The target was the archaeal cell division protein SepF.

Target sequence: MGILQRLSKALGVSKDMDIDEYIGTDELENVDVLHEAADSYVKPVALESEEDVKVIENELRQRNIILLNVSPMSRNTAKLKTIVSNLKNFSMKIDGDIARIDNDKILLTPTKVKIVKSRKKV

Starting binder sequence: EIYINIGGKTFPLMSFAPKLLREFIKESRKRLRKQGFSKKEIKRRLFEEAEQFLKELAKIFGVEVPENQ

Every structure and binding outcome described here came from computation, and none from experiment.

With G7N included, the first design was predicted to track the starting binder closely. The binder's loop residue Gly7 had only grazed target Lys112, and asparagine found no lasting partner. The starting sequence remained the incumbent, the best design so far and the basis for the next.

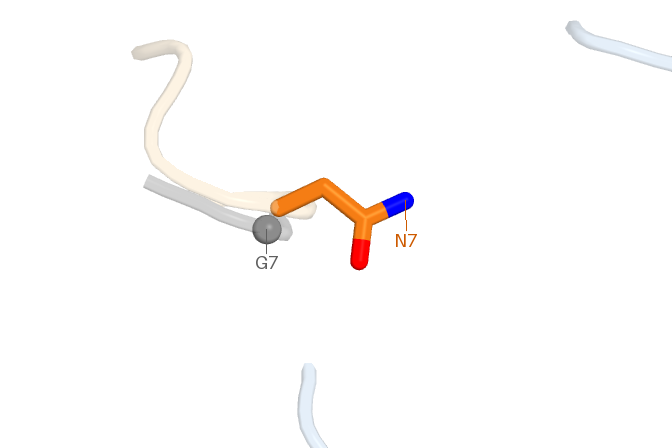
G7N is shown with the old residue in gray and the new in orange; target residues, blue in the close-ups, are here too distant to be drawn. The close-ups each come from a single predicted structure, whose polar contacts are dashed; the discussion ignores those that don't recur across predictions.

Once E23L was in the sequence, predicted affinity was lower. Glu23, in the binder's first helix, had rested against target Pro44, and leucine reached Tyr41 and Lys43 as well. Wider contact did not help, perhaps because a purely nonpolar side chain suited the neighbouring hydroxyl and amine poorly.

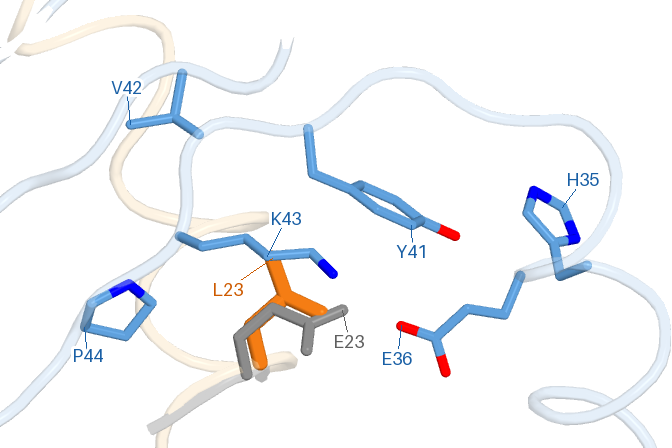
E23L is shown with target Tyr41, Lys43 and Pro44.

The design carrying P18Y underperformed the incumbent in modelled binding. In the first helix, Pro18 had touched target Val13 and Asp16. Tyrosine kept Asp16 but exchanged Val13 for Met17 and His35, while binder Leu21 lost its own contact with Met17. The large ring may have displaced packing that was already useful.

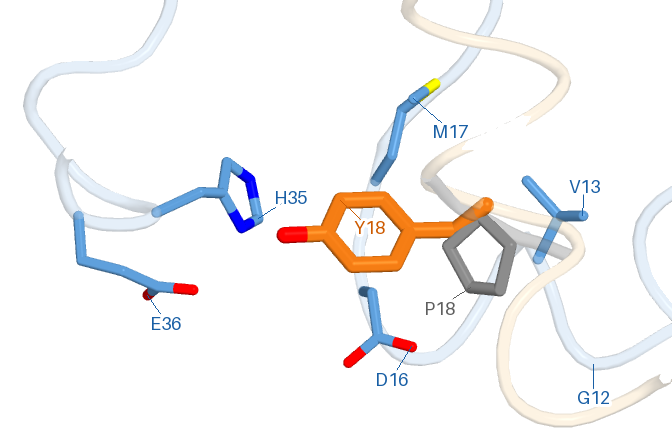
P18Y is shown with target Val13, Asp16, Met17 and His35.

The pair G7Y and F61Y merited a look, as it impaired predicted binding. Tyr7 settled against target Lys112, and Tyr61, in the second helix, met target Leu11 as phenylalanine had. Binder Pro66 traded its backbone hydrogen bond to target Arg6 for packing against Arg6 and Leu7. Neither mutation could be blamed individually.

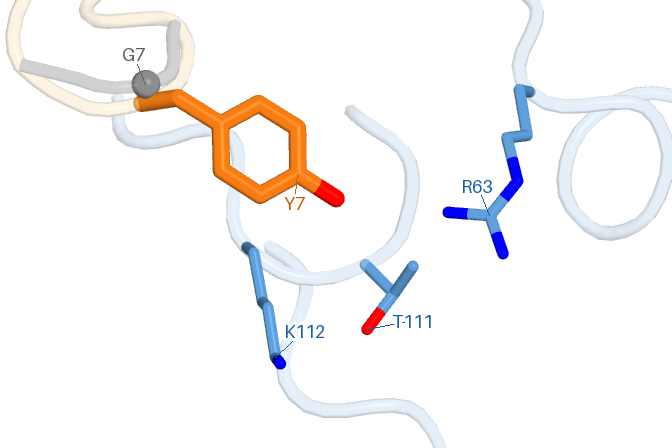
G7Y is shown with target Arg63, Thr111 and Lys112.

With E56Y included, the binder was predicted to fall far short of the incumbent. Glu56, in the second helix, had formed a salt bridge with target Lys105, despite lying near the like charge of Asp104. Tyrosine could not be placed reliably, so the loss of that charge pair was a plausible but uncertain explanation.

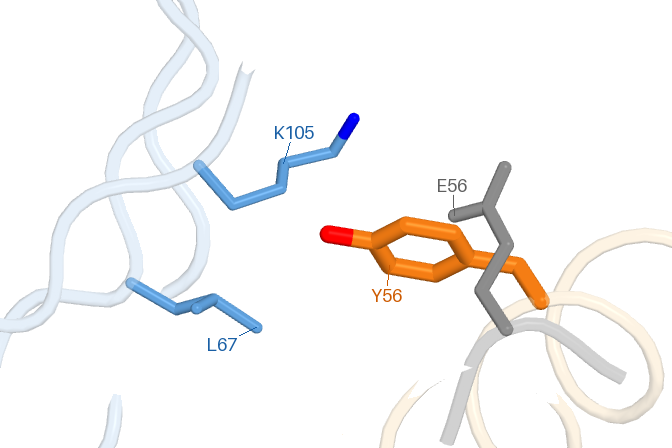
E56Y is shown with target Leu67 and Lys105.

Once E1S was introduced, computed affinity was higher, and this design became the incumbent. The binder's first residue made the same main-chain hydrogen bond to target Ser118 before and after, so the contacts did not explain the gain.

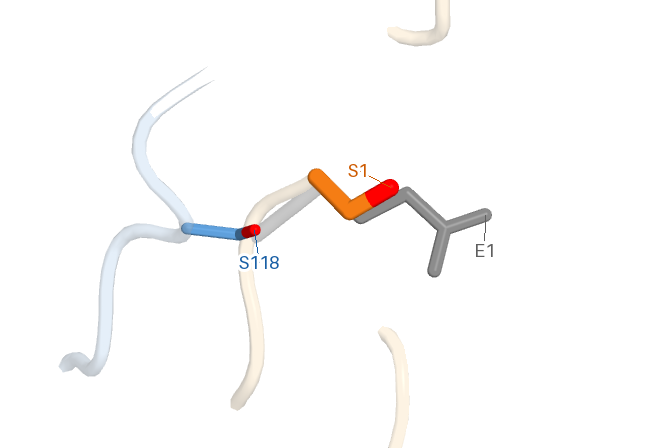
E1S is shown with target Ser118.

The binder bearing F47Y roughly matched the incumbent in predicted binding. Both rings, projecting from the second helix, lay against target Leu4, Asp20 and Ile23. The new hydroxyl added a hydrogen bond to Asp20, but binder Arg22 lost one to the backbone of target Asp16. The changes may have offset each other, and the mutation was not kept.

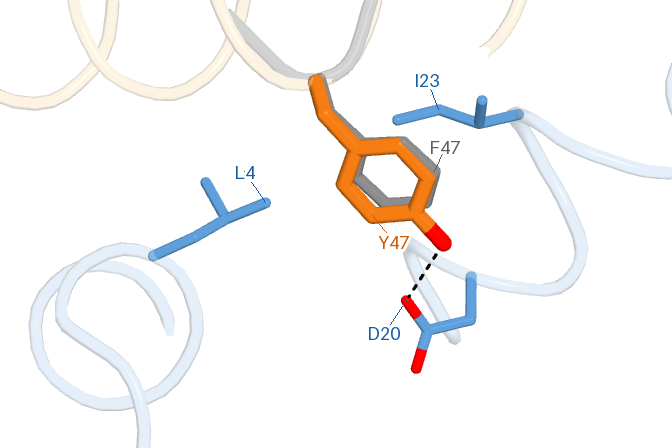
F47Y is shown with target Leu4, Asp20 and Ile23.

K19Q deserved attention because it improved predicted binding. Lys19, in the first helix, had only skimmed target Ala38, Asp39, Tyr41 and Val42. Glutamine packed against Tyr41 and hydrogen-bonded to the backbone of Val42, suggesting that a neutral amide fitted this target strand better than a long, charged side chain. The mutation joined E1S in the incumbent.

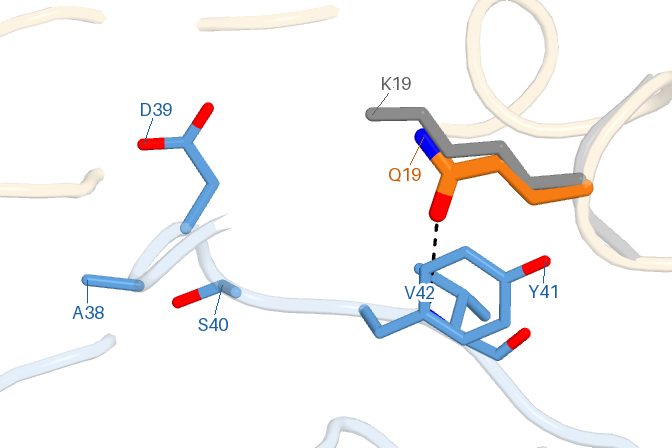
K19Q is shown with target Ala38, Asp39, Tyr41 and Val42.

With L20F and L57F both included, the design was expected to bind far more weakly than the incumbent. Leu20, in the first helix, had nestled among target Val42, Lys43, Pro44 and Leu67, and phenylalanine lost Pro44. In the second helix, Phe57 kept target Leu11 and added Leu67. Binder Gln19 also lost its packing with target Tyr41, and Glu23 its hydrogen bond to that residue. Two rings converging on Leu67 may have crowded the site.

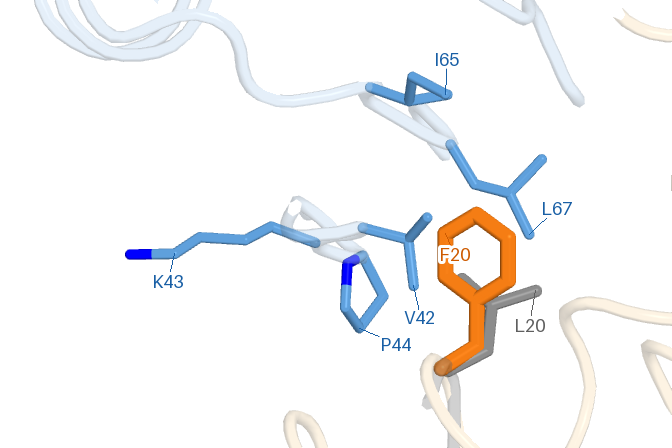
L20F is shown with target Val42, Lys43, Pro44 and Leu67.

Once L20I and E23N were in the sequence, modelled affinity was lower. Binder Ile20 retained target Val42 and Pro44 but not Lys43 or Leu67. The shorter Asn23 kept Lys43 and bonded to the Val42 backbone, but gave up glutamate's hydrogen bond to Tyr41 and its packing with Tyr41 and Pro44. Either set of losses could have contributed.

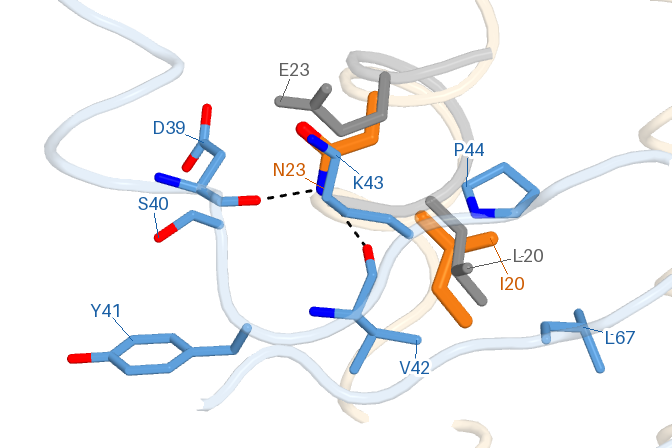
L20I and E23N are shown with target Tyr41, Val42, Lys43, Pro44 and Leu67.

The design carrying F16M and E23Y, both in the first helix, trailed the incumbent in predicted binding. Met16 preserved phenylalanine's contact with target Val42, whereas Tyr23 held target Lys43 and Pro44 but lost Tyr41. A salt bridge from binder Arg33 to target Glu27 also disappeared. The contacts pointed toward position 23, though they did not clear the methionine.

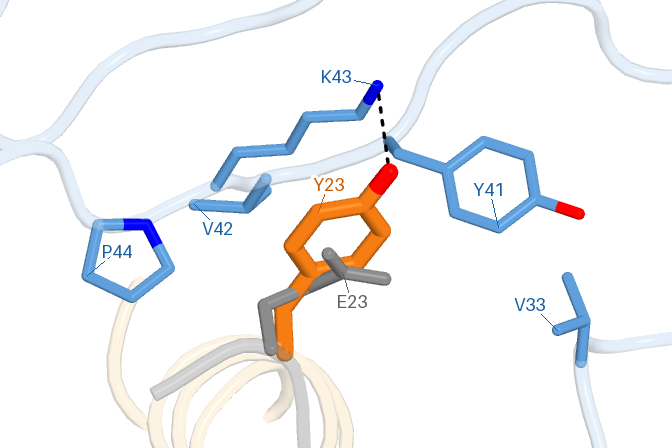
E23Y is shown with target Tyr41, Lys43 and Pro44.

K43A was of interest because it left computed binding about where it was. The binder's Lys43, in the second helix, had only brushed target Ile23 and Gly24, and alanine still brushed Ile23. The long side chain apparently contributed little, and the incumbent stood.

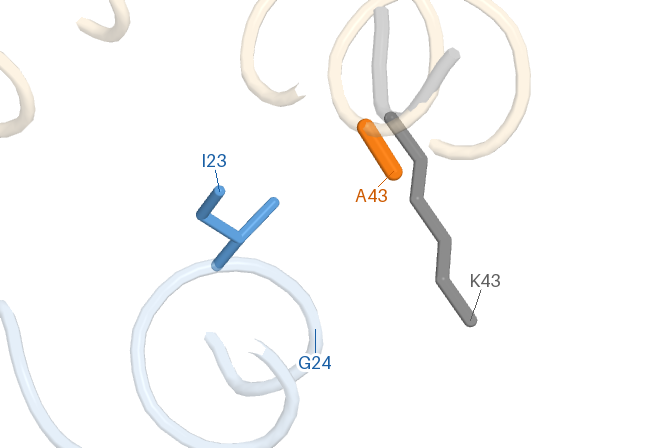
K43A is shown with target Ile23 and Gly24.

With L20D present, the binder was predicted to underperform the incumbent by a wide margin. Aspartate touched target Tyr41 and Val42 and bonded to the Val42 backbone, but abandoned Lys43, Pro44 and Leu67. Binder Gln19 lost its own bond to Val42, and Ser1 its bond to target Ser118. Placing a charge in a largely hydrophobic site probably cost more than a hydrogen bond could repay.

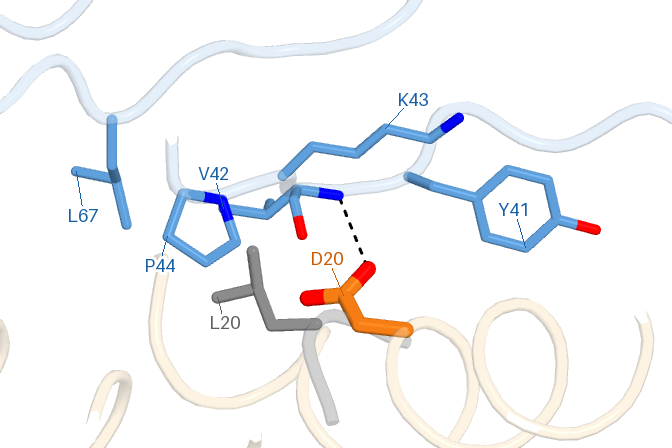
L20D is shown with target Tyr41, Val42, Pro44 and Leu67.

Once I4L and L20I were introduced together, predicted affinity was higher, and both entered the incumbent. In the binder's first strand, Ile4 had packed against target Ile65, whereas leucine made only glancing contacts with Ile65, Leu107, Val113, Ile115 and their neighbours. Ile20 again kept just target Val42 and Pro44. Elsewhere, binder Gln19 gained packing with target Val42, and binder Lys59 with target Asp102, but other contacts were lost, leaving the gain without a clear explanation or a single source. The result hinted that E23N had been the liability in the earlier pairing with L20I.

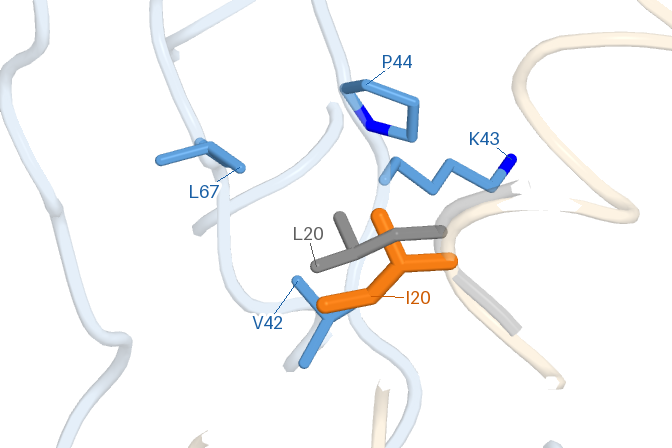
L20I is shown with target Val42, Lys43, Pro44 and Leu67.

With I20F and E64L included, modelled binding fell far below that of the incumbent. Phe20 reached target Lys43 and Leu67 but again lost Pro44, and binder Gln19 lost both its packing with target Tyr41 and its bond to Val42. The binder's loop residue Glu64 had scarcely met target Ala10, and leucine there had no stable contact. Phenylalanine at position 20, common to two large declines, was the likelier cause, although it was never tested alone.

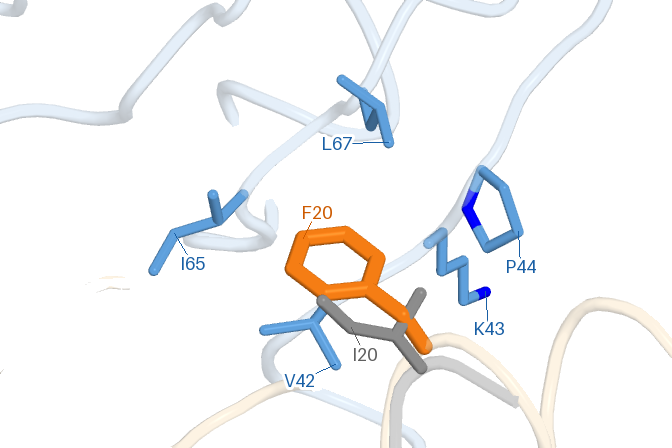
I20F is shown with target Val42, Lys43, Pro44 and Leu67.

Once E23S was in the sequence, predicted affinity was essentially unchanged, and Glu23 was retained. Serine preserved the packing with target Tyr41 and Pro44 and hydrogen-bonded to Tyr41. Since leucine had touched Tyr41 without a polar group, and asparagine and tyrosine had lost it, the position seemed to prefer a polar side chain able to engage that residue.

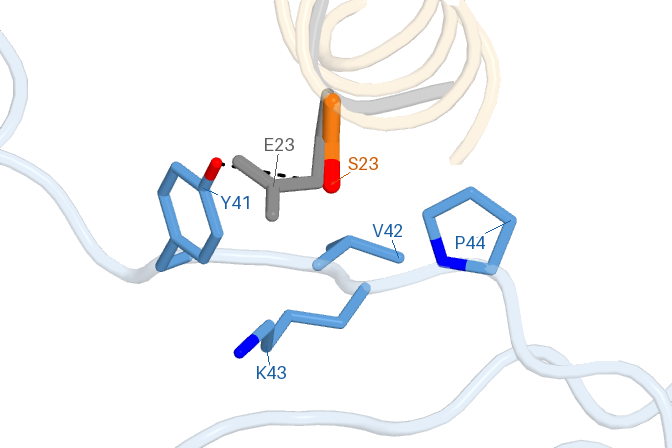
E23S is shown with target Tyr41, Val42, Lys43 and Pro44.

The binder carrying E51W was about level with the incumbent in computed binding and was not carried forward. Glu51, in the second helix, had touched target Ile3, and tryptophan spread across Ile3, Leu4 and Leu7. Binder Lys55 meanwhile lost its contact with Leu7, so the ring may partly have replaced existing packing.

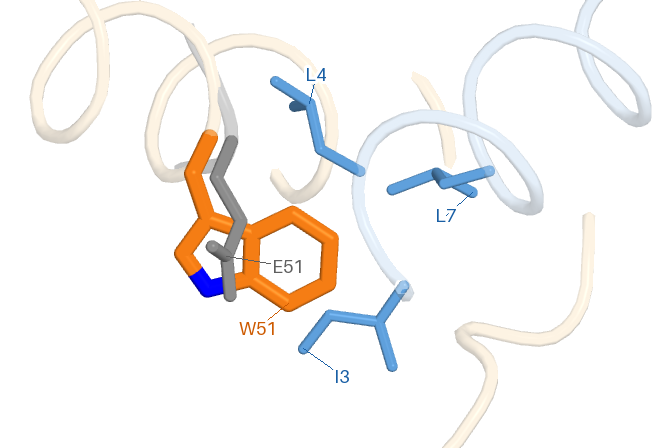
E51W is shown with target Ile3, Leu4 and Leu7.

I6N merited a look because it hardly moved predicted binding. Isoleucine and asparagine, in the binder's first strand, both lay against target Val113, which suggested that this contact did not require a hydrophobic side chain. The incumbent kept Ile6.

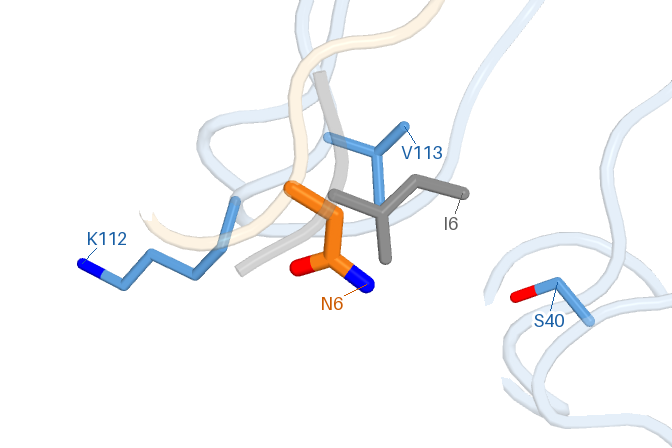
I6N is shown with target Ser40, Lys112 and Val113.

With L4M and I60L included, the design was predicted to track the incumbent closely, and neither mutation was adopted. Met4 turned leucine's light contacts into firmer packing with target Ile65, Leu107 and Val113. Leu60, in the second helix, added target Leu67 to isoleucine's partners Ile101, Asp102 and Lys105. Possibly offsetting this, binder Lys59 lost its salt bridge to target Asp102, and binder Phe61 its contact with target Leu11.

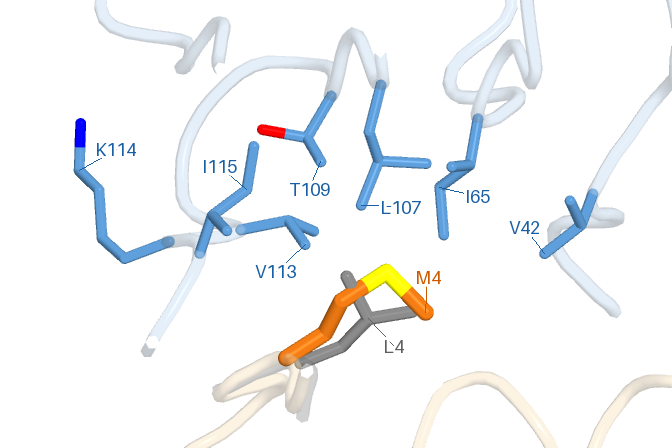
L4M is shown with target Ile65, Leu107, Val113 and Ile115.

The best design overall carried E1S, I4L, K19Q and L20I. It was predicted to bind far better than the starting binder, and its interface was modelled with confidence.

Final binder sequence: SIYLNIGGKTFPLMSFAPQILREFIKESRKRLRKQGFSKKEIKRRLFEEAEQFLKELAKIFGVEVPENQ

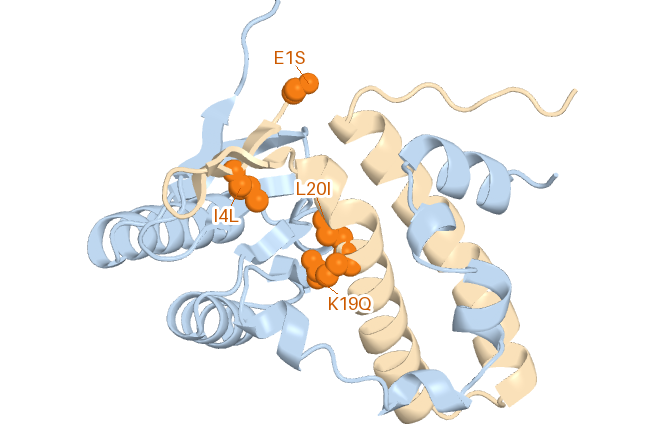
The final complex is shown with the target in pale blue, the binder in pale orange and the side chains changed by E1S, I4L, K19Q and L20I as orange spheres.

The predictions favored a binder that paired its backbone at positions 1, 3 and 5 with target Ser118, Val116 and Lys114, with serine preferred to glutamate at position 1. Hydrophobic side chains covered the target's helices: binder Leu21, Ile25, Leu46 and Phe47 lay around target Ile19, Tyr22 and Ile23, and binder Met14, Leu54 and Phe61 against target Leu11. Charge pairs joined binder Glu56 to target Lys105, Lys59 to target Asp102, and Arg29, Arg33 and Lys39 to target Asp26, although of these charges only Glu56 was mutated.

The clearest predicted preferences lay opposite target Tyr41 to Pro44. They were for a hydrogen-bonding glutamine at binder position 19, a medium-sized aliphatic residue at 20 (isoleucine, when accompanied by I4L, did best) and glutamate or serine at 23. The predictions disfavored aspartate at 20, leucine at 23 and tyrosine in place of Pro18 or Glu56, as well as both designs with phenylalanine at 20. Binder positions 6, 7, 43, 47 and 51 tolerated the single mutations tried, but added contacts at 47 and 51 brought no predicted gain.